# Substitutions at an Antibody–Glyoxalase Interface

The target is a glyoxalase from the bacterial phylum Pseudomonadota, and the sequence used here may be a single domain of the protein.

Target sequence: MFSHIALGSNDLARTKIFYDAIMAVQGAEVMDTSKKPDRLMYIHNGQRIILITPINGQPATCANGETLGLAMTSPEQVDAWHKAGTEHGGVTAEDPPGVRHSPMGDMYLAYLRDPDGNKLCAFYKMP

The binder is an antibody Fv with the starting sequence: VH: QVQLVQSGAEVKKPGASVKVSCKAFGYTFTDYKMHWVRQAPGQGLEWVGWILPKYGFTNYAQKFQGRVTMTRDTSISTAYMELSRLRSDDTAVYYCARFVSKHQRLGIWGQGTMVTVSS VL: DIQMTQSPSSVSASVGDRVTIACRASESVEDYLNWYQQRPGKAPQLLIYAADTLESGVPSRFSGSGSGTDFTLTINSLQPEDFATYYCQQTFIYPYTFGGGTKLEIK

Here is the predicted structure of the unmutated complex.
């Protein structure tokens, strides 16, 4: 479906600390972007997440109501993701990590905001 | 100093399984993905997949999905690749190689393990 | 999967010659392209990473260039130890595919 998503950053050094930590838990490839200093890049299952300083030179902003969902393989991975994020400059968004019940089945979720306010969700569909 | 040492050559019949080991020396085993690459006689290199020893995460090339299993034992700094339901076209040298995320490269390779599958 | 095509498949050259080996990706790999040397009976050894950066300890007669889909390995002033097979590899998107190889033989 996606080739990539790009999210804005106002401080790539700060952003790298957060994203390196949560992407390691995901098992994503941390790409070396030393030849492209305006961005960070992570690749998982052929899909890319790019953290970029805005091309127009204005401050990065995040869209209200936007959430990027990241598929996980267990509740333990979701918990590890959330812990890595809060230890590396992210903050908990919405409810703490846990089960969400729905008519479509149970899910194990966690939410974070990155250092620039972008909202992320780690998601595992429970059996 | 940094070194990968693989298990010895194996001869197997079609339908069997083989498990190749790769012991790491001189670095923190859990910090780096271990990639596996094979080479059939007279042929080029073929990427099989990787394991991240810290968490046991794996990624396999689609061609090997369902037949390959990569594991590790962090207490002895050893990665393993098991290939099941062997066929004659699985005859190859199997290499382990340490992946370094800085510049996405395979800088250190094991000596290779010859696996021969014959009837 | 990203297919990597090397050309030529083999080349004959003499000590002192300059040799150029091409590698083409079926889609852009940006600069995530490595070159390896493999001597007979030995494991591959990394020569160049990030398309154009020499690995530590690799002689300066080796150089790499290119980005996107088209890449080149150049060997200036061939030495006897350079007769080997050379492989490109993309490390952008899994599977990290290799080119078919270029065998460099003494003339």
């Amino acid at each position: 479906m996606f080739s990539h998503i790009a999210l804005g950053s106002n401080d790539l050094a700060r952003t790298k600390i957060f994203y390196d930590a949560i992407m390691a838990v995901q098992g994503a490839e941390v790409m070396d972007t030393s030849k492209k200093p305006d961005r960070l890049m992570y690749i998982h299952n052929g899909q890319r997440i790019i953290l970029i300083t805005p091309i127009n030179g204005q401050p990065a902003t995040c869209a209200n109501g936007e959430t990027l969902g990241l598929a996980m393989t267990s509740p333990e991975q979701v918990d590890a993701w959330h812990k890595a994020g809060t230890e590396h400059g992210g903050v908990t968004a919405e409810d703490p990590p846990g089960v969400r019940h729905s008519p479509m089945g149970d899910m194990y979720l966690a939410y974070l905001r990155d250092p620039d306010g972008n909202k992320l969700c780690a998601f595992y569909k429970m059996p | 100093q940094v070194q990968l040492v693989q298990s010895g050559a194996e001869v197997k019949k079609p339908g069997a399984s083989v498990k190749v080991s790769c012991k790491a020396f001189g670095y923190t085993f859990t910090d780096y993905k271990m990639h596996w690459v094979r080479q059939a006689p007279g042929q080029g290199l073929e990427w099989v997949g990787w394991i991240l020893p810290k968490y046991g995460f794996t990624n396999y090339a689609q061609k090997f999905q369902g037949r390959v299993t990569m594991t590790r034992d962090t207490s002895i700094s050893t990665a393993y690749m098991e290939l099941s339901r062997l066929r004659s076209d699985d005859t190859a040298v199997y290499y382990c190689a340490r992946f370094v995320s800085k510049h996405q490269r395979l800088g250190i390779w094991g000596q290779g393990t010859m696996v021969t599958v014959s009837s | 999967d990203i297919q990597m095509t090397q050309s030529p498949s083999s080349v004959s050259a003499s000590v002192g010659d300059r040799v150029t080996i091409a590698c083409r990706a079926s889609e852009s790999v940006e600069d995530y392209l490595n070159w390896y040397q493999q001597r007979p009976g030995k494991a591959p050894q990394l020569l160049i990473y990030a398309a154009d950066t020499l690995e530590s300890g690799v002689p300066s007669r080796f150089s790499g260039s290119g980005s996107g889909t088209d890449f080149t390995l150049t060997i200036n002033s061939l030495q006897p130890e350079d007769f080997a097979t050379y492989y490109c590899q993309q490390t952008f998107i899994y599977p990290y595919t290799f080119g078919g190889g270029t065998k460099l033989e003494i003339k």

The starting site combines a hydrophobic patch (M31, M41 and I43) with acidic residues (E29 and D32) and basic ones (K35, K36 and R48). Binder residues carry the prefix VH or VL, and target residues carry none. Numbering runs sequentially along each chain rather than following an antibody scheme.

All structures and binding outcomes here are computational estimates, and none has been measured. Each step is compared with the parent, the best design up to that point.

## CDR-L3 and the heavy-chain polar contacts

Step 1 is VL Y94→F, at a CDR-L3 tyrosine that hydrogen-bonds to target E29. The variant is predicted to bind much more weakly, and its placement on the target is unreliable. Phenylalanine lacks only the hydroxyl, which suggests that this group helps anchor the starting complex.

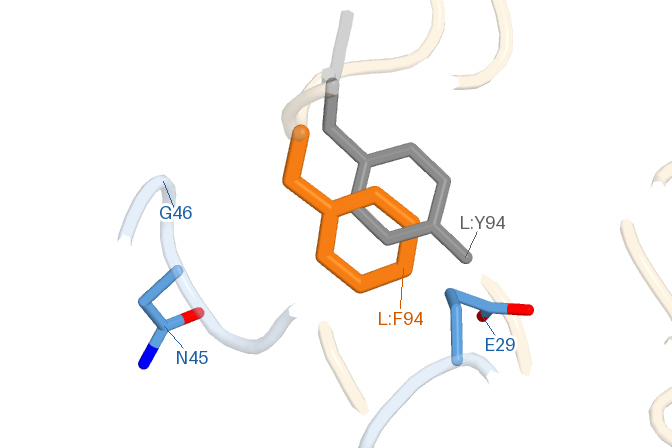
VL Y94→F is shown with the old side chain in gray, the new one in orange, and target E29, N45 and G46 in blue. The close-ups each come from a single predicted structure, whose polar contacts are dashed; the text counts only contacts that most of the models share.

Step 2, VL I93→E, replaces the neighboring isoleucine, which rests against target I43. Predicted binding is weaker. No dependable structure emerges, but a carboxylate is probably a poor partner for a hydrocarbon surface.

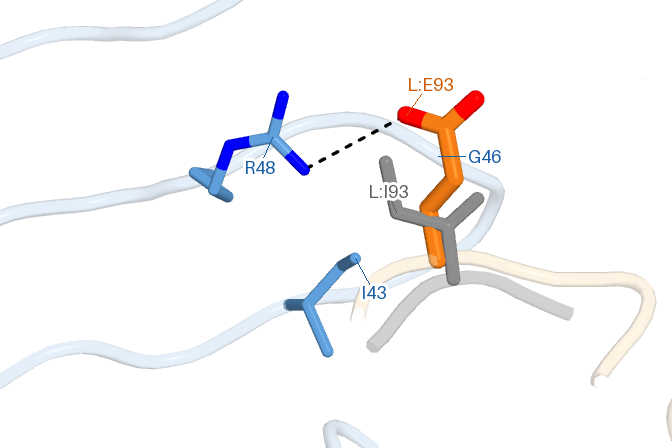
VL I93→E is shown with target I43, G46 and R48.

Step 3 combines VH K33→T/VH H103→Y/VL Y94→S. In the parent, the CDR-H1 lysine forms a salt bridge with target E29, the CDR-H3 histidine hydrogen-bonds to D32, and the tyrosine hydrogen-bonds to E29. The combination is expected to bind far more weakly, and its contacts are uncertain. Removing polar partners of E29 is a plausible cause, although no single substitution can be blamed.

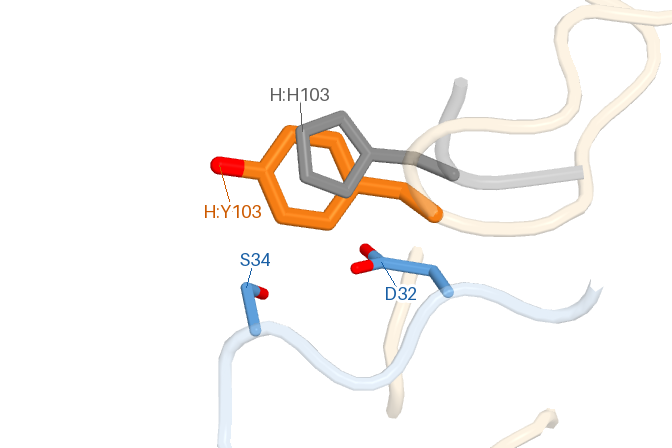
VH H103→Y is shown with target D32 and S34.

Step 4, VL I93→V, returns to the isoleucine beside target I43. The variant is predicted to bind more weakly and has no well-defined orientation. Valine is hydrophobic but one carbon smaller, so this result and step 2 suggest that both reach and nonpolar character matter here. The starting design remains the parent.

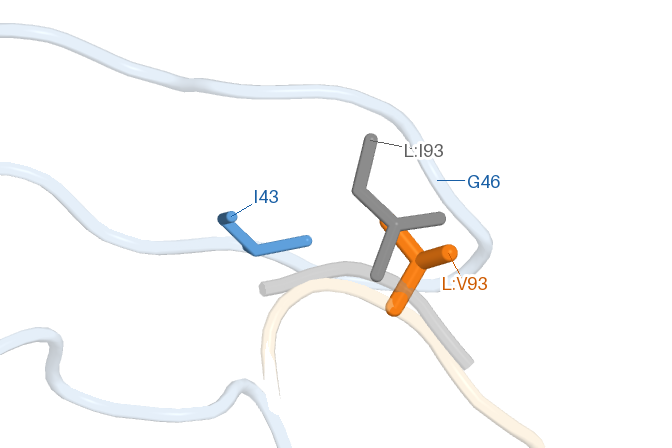
VL I93→V appears beside target I43 and G46.

## CDR-L2

Step 5, VL D52→S, replaces an aspartate that forms a salt bridge with target K35. This variant is predicted to bind much more tightly and becomes the parent.

The serine makes no persistent contact, and the Fv shifts on the target. VH H103 loses its hydrogen bonds to D32, and VH F57 leaves G27. VH K33 and VH L52 now lie against that glycine, with the lysine also hydrogen-bonding to its backbone. Having no side chain, glycine permits such a close approach. The old salt bridge may have held the Fv in a less favorable orientation, in which case the benefit comes from rearranging the wider interface.

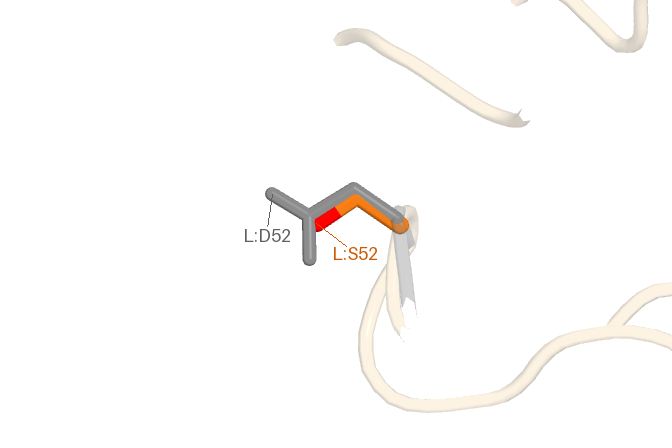
VL D52→S is shown with the old binder superimposed on the new pose.

## The G46 loop and target T73

Step 6 is VH L106→F/VL Y32→F/VL F92→L. The leucine has no lasting target contact. Both VL aromatics touch I43, and VL F92 also meets G46, forming a hydrogen bond between their backbones. Predicted binding is tighter, and all three substitutions are carried forward.

VH F106 still makes no regular contact, while VL F32 stays against I43. VL L92 keeps its interactions with G46 but leaves I43, and VL I93 loses a contact with N45. These changes do not explain the gain or reveal which substitution supplies it.

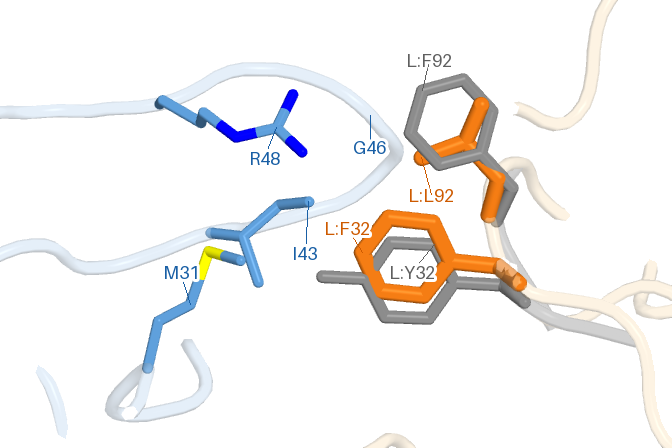
VL F92→L/VL Y32→F is shown with target M31, I43, G46 and R48.

Step 7, VH T58→S, removes a methyl group from a CDR-H2 residue that only grazes target T73. Computed binding is essentially unchanged, so the parent stays. The serine's backbone hydrogen-bonds to T73, perhaps merely replacing a bond to water.

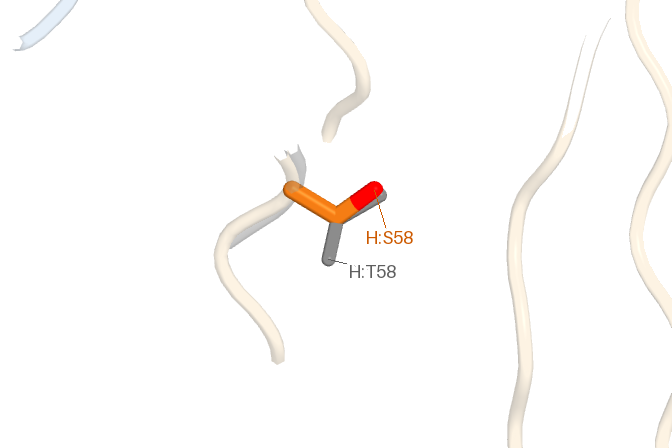
VH T58→S is shown in close-up.

Step 8, VL L92→H, alters the residue that lies against target G46 and bonds to its backbone. The variant is predicted to bind about as tightly as the parent and is not retained. Histidine preserves both interactions, and VL I93 regains contact with N45. A bond made through the main chain probably explains why this position accepts quite different side chains.

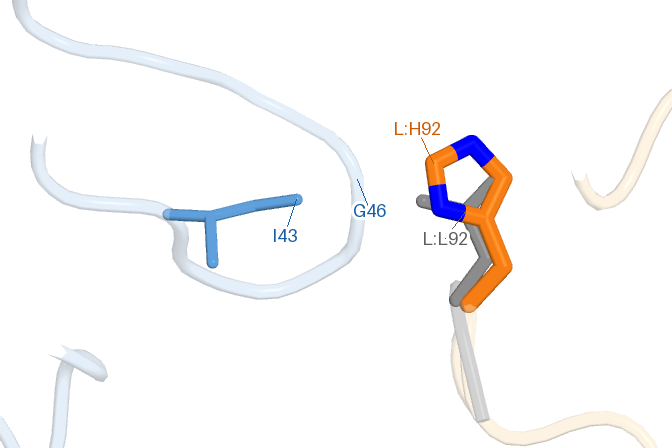
VL L92→H appears with target I43 and G46.

## Around E29, N45 and the helical surface

Step 9 is VH F99→M/VH S101→T/VL Y94→E. Both VH residues lie against target E29. In the shifted complex, VL Y94 rests on H44 and N45 and hydrogen-bonds to N45 through its own backbone. Much weaker binding is predicted.

The methionine only brushes E29, and the threonine has no consistent contact. The glutamate keeps the N45 interactions but loses H44, while VH Y55 gains a contact with A80. Poorer packing and an added negative charge near an acidic target residue may both contribute.

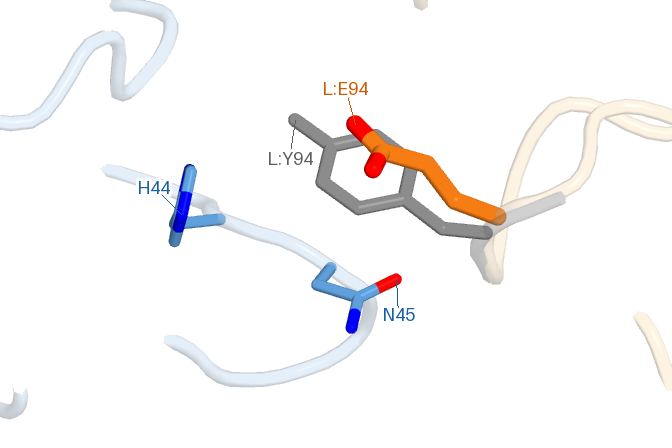
VL Y94→E is shown with target H44 and N45.

Step 10 combines VH K33→A/VH F57→M/VL Y94→D. The lysine engages target G27 and E29, and the tyrosine meets H44 and N45. The CDR-H2 phenylalanine spans a helical surface formed by V25, E76, Q77 and A80. This variant is expected to bind far more weakly and cannot be placed with confidence. Losing a salt bridge together with the aromatic rings probably removes too much support at once.

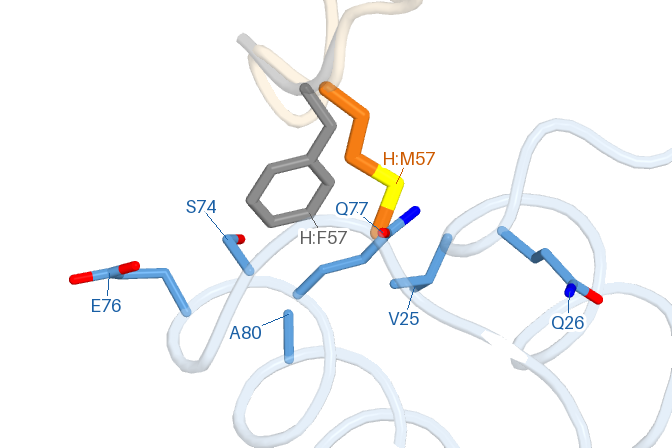
VH F57→M is superimposed on the parent's pose, with target V25, Q26, S74, E76, Q77 and A80.

Step 11 is VH L52→F/VH F57→E/VH F99→L, at residues touching target G27, the helical surface and E29, respectively. Predicted binding weakens sharply, leaving the step 6 design as parent.

VH F52 reaches A24 as well as G27, and VH L99 still meets E29, but VH E57 retains only Q77. Elsewhere, VH S101 leaves E29, while contacts form with D32, I43 and R48. One likely cost is exchanging a broad ring for a negative charge near target E76, though the substitutions are not tested separately.

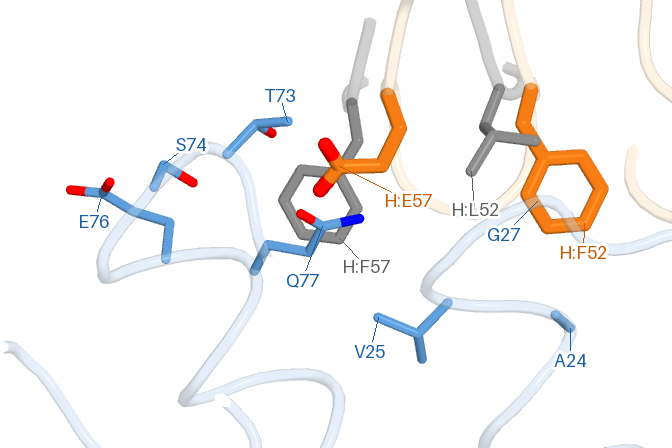
VH F57→E/VH L52→F appears with target A24, V25, G27, T73, S74, E76 and Q77.

## CDR-H3 and CDR-H2

Step 12 is VH T58→S/VH Q104→L/VH G107→D. The threonine skims target T73, the glutamine lies against E29, and the glycine has no stable contact. The variant is predicted to bind more tightly and becomes the parent, with all three substitutions.

VH S58 again bonds to T73 through its backbone, VH L104 stays against E29, and VH D107 finds no regular partner on the target. VH S101 switches from packing against E29 to hydrogen-bonding with it. Because VH T58→S alone is neutral in step 7, the gain probably involves one or both CDR-H3 substitutions, perhaps through the loop's shape.

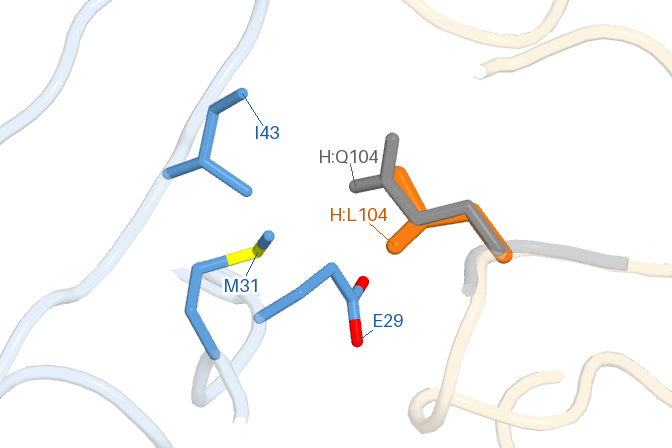
VH Q104→L is shown with target E29, M31 and I43.

Step 13, VH L104→H, replaces the leucine beside target E29. Predicted binding is about the same, and the parent is kept. Histidine both touches E29 and hydrogen-bonds to it, while VH S101 reverts from hydrogen bonding to packing. The carboxylate appears to trade one donor for another with little net benefit.

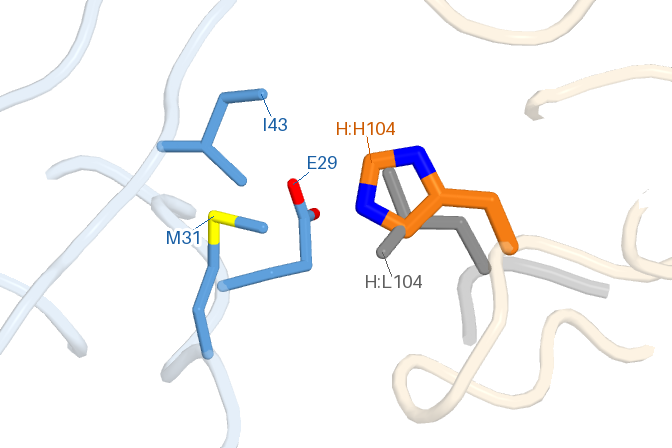
VH L104→H appears with target E29, M31 and I43.

Step 14 combines VH F57→L/VH N59→Q/VH L104→V. The phenylalanine covers the helical surface, the asparagine lightly touches target H44 and T73, and the leucine meets E29. The result is predicted to bind much more weakly.

VH Q59 and VH V104 keep their predecessors' contacts, but VH L57 loses V25 and A80. VH L52 also leaves G27, and VH S101 exchanges its hydrogen bond to E29 for packing. Together with steps 10 and 11, this suggests that the helical surface needs an aromatic ring's breadth, although VH F57 is never changed alone.

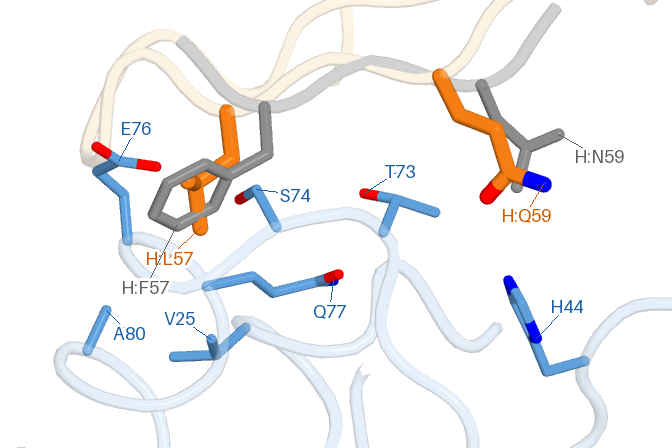
VH F57→L/VH N59→Q is shown with target V25, H44, T73, S74, E76, Q77 and A80.

Step 15, VH S101→T, adds a methyl group to the serine that hydrogen-bonds to target E29. Weaker binding is predicted, so serine stays. Threonine keeps the bond and also presses against E29, so the contacts do not account for the loss. Its branched side chain may crowd the loop.

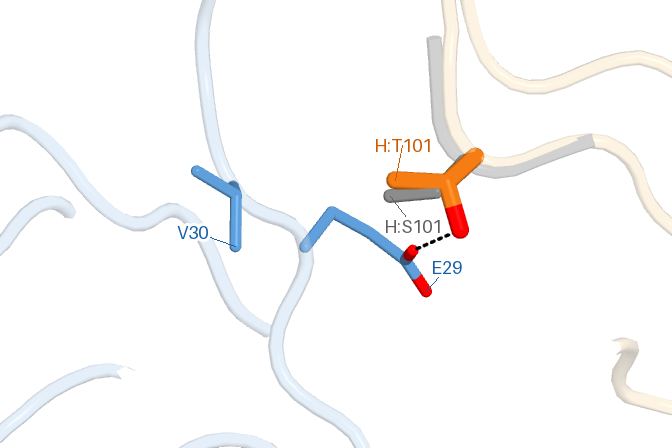
VH S101→T appears with target E29 and V30.

## The whole interface

The best design comes from step 12 and is predicted to bind much more tightly than the start, with a confidently modelled interface. It carries VH T58→S/Q104→L/L106→F/G107→D and VL Y32→F/D52→S/F92→L.

Final sequence: VH: QVQLVQSGAEVKKPGASVKVSCKAFGYTFTDYKMHWVRQAPGQGLEWVGWILPKYGFSNYAQKFQGRVTMTRDTSISTAYMELSRLRSDDTAVYYCARFVSKHLRFDIWGQGTMVTVSS VL: DIQMTQSPSSVSASVGDRVTIACRASESVEDFLNWYQQRPGKAPQLLIYAASTLESGVPSRFSGSGSGTDFTLTINSLQPEDFATYYCQQTLIYPYTFGGGTKLEIK

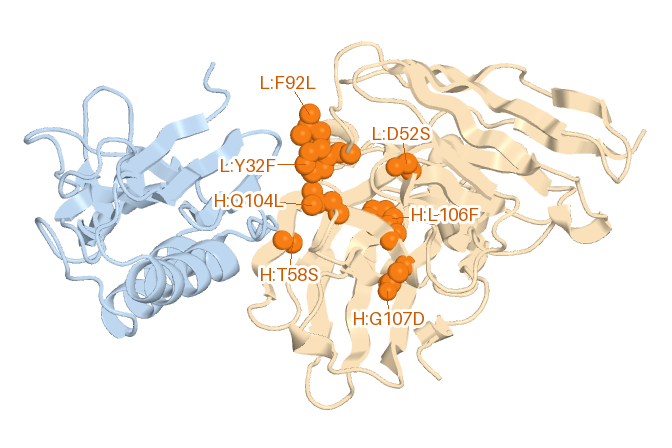
The final complex shows the target in pale blue and the binder in pale orange, with side chains that differ from the start as orange spheres.

The predictions favor a binder that surrounds target E29 with a positive charge at VH K33, a small hydrogen-bond donor at VH S101, and packing from VH F99 and VH L104. They also favor aromatic rings at VH F57, across the helical surface, and VL Y94, against H44 and N45. Much of this evidence comes from combined substitutions. VH L52 on G27, VH Y55 on A24 and V25, and VL F32 on M31 and I43 extend the packing, while VL E30 pairs with R48.

VH 58 and VL 92, which bond through their backbones, tolerate some variation, and VH 104 accepts histidine. At VL 52, the predictions prefer serine to the aspartate that pairs with K35. They argue against threonine at VH 101, against acidic or smaller replacements at VH 57 and VL 94, and, at least in the starting orientation, against shortening or charging VL I93.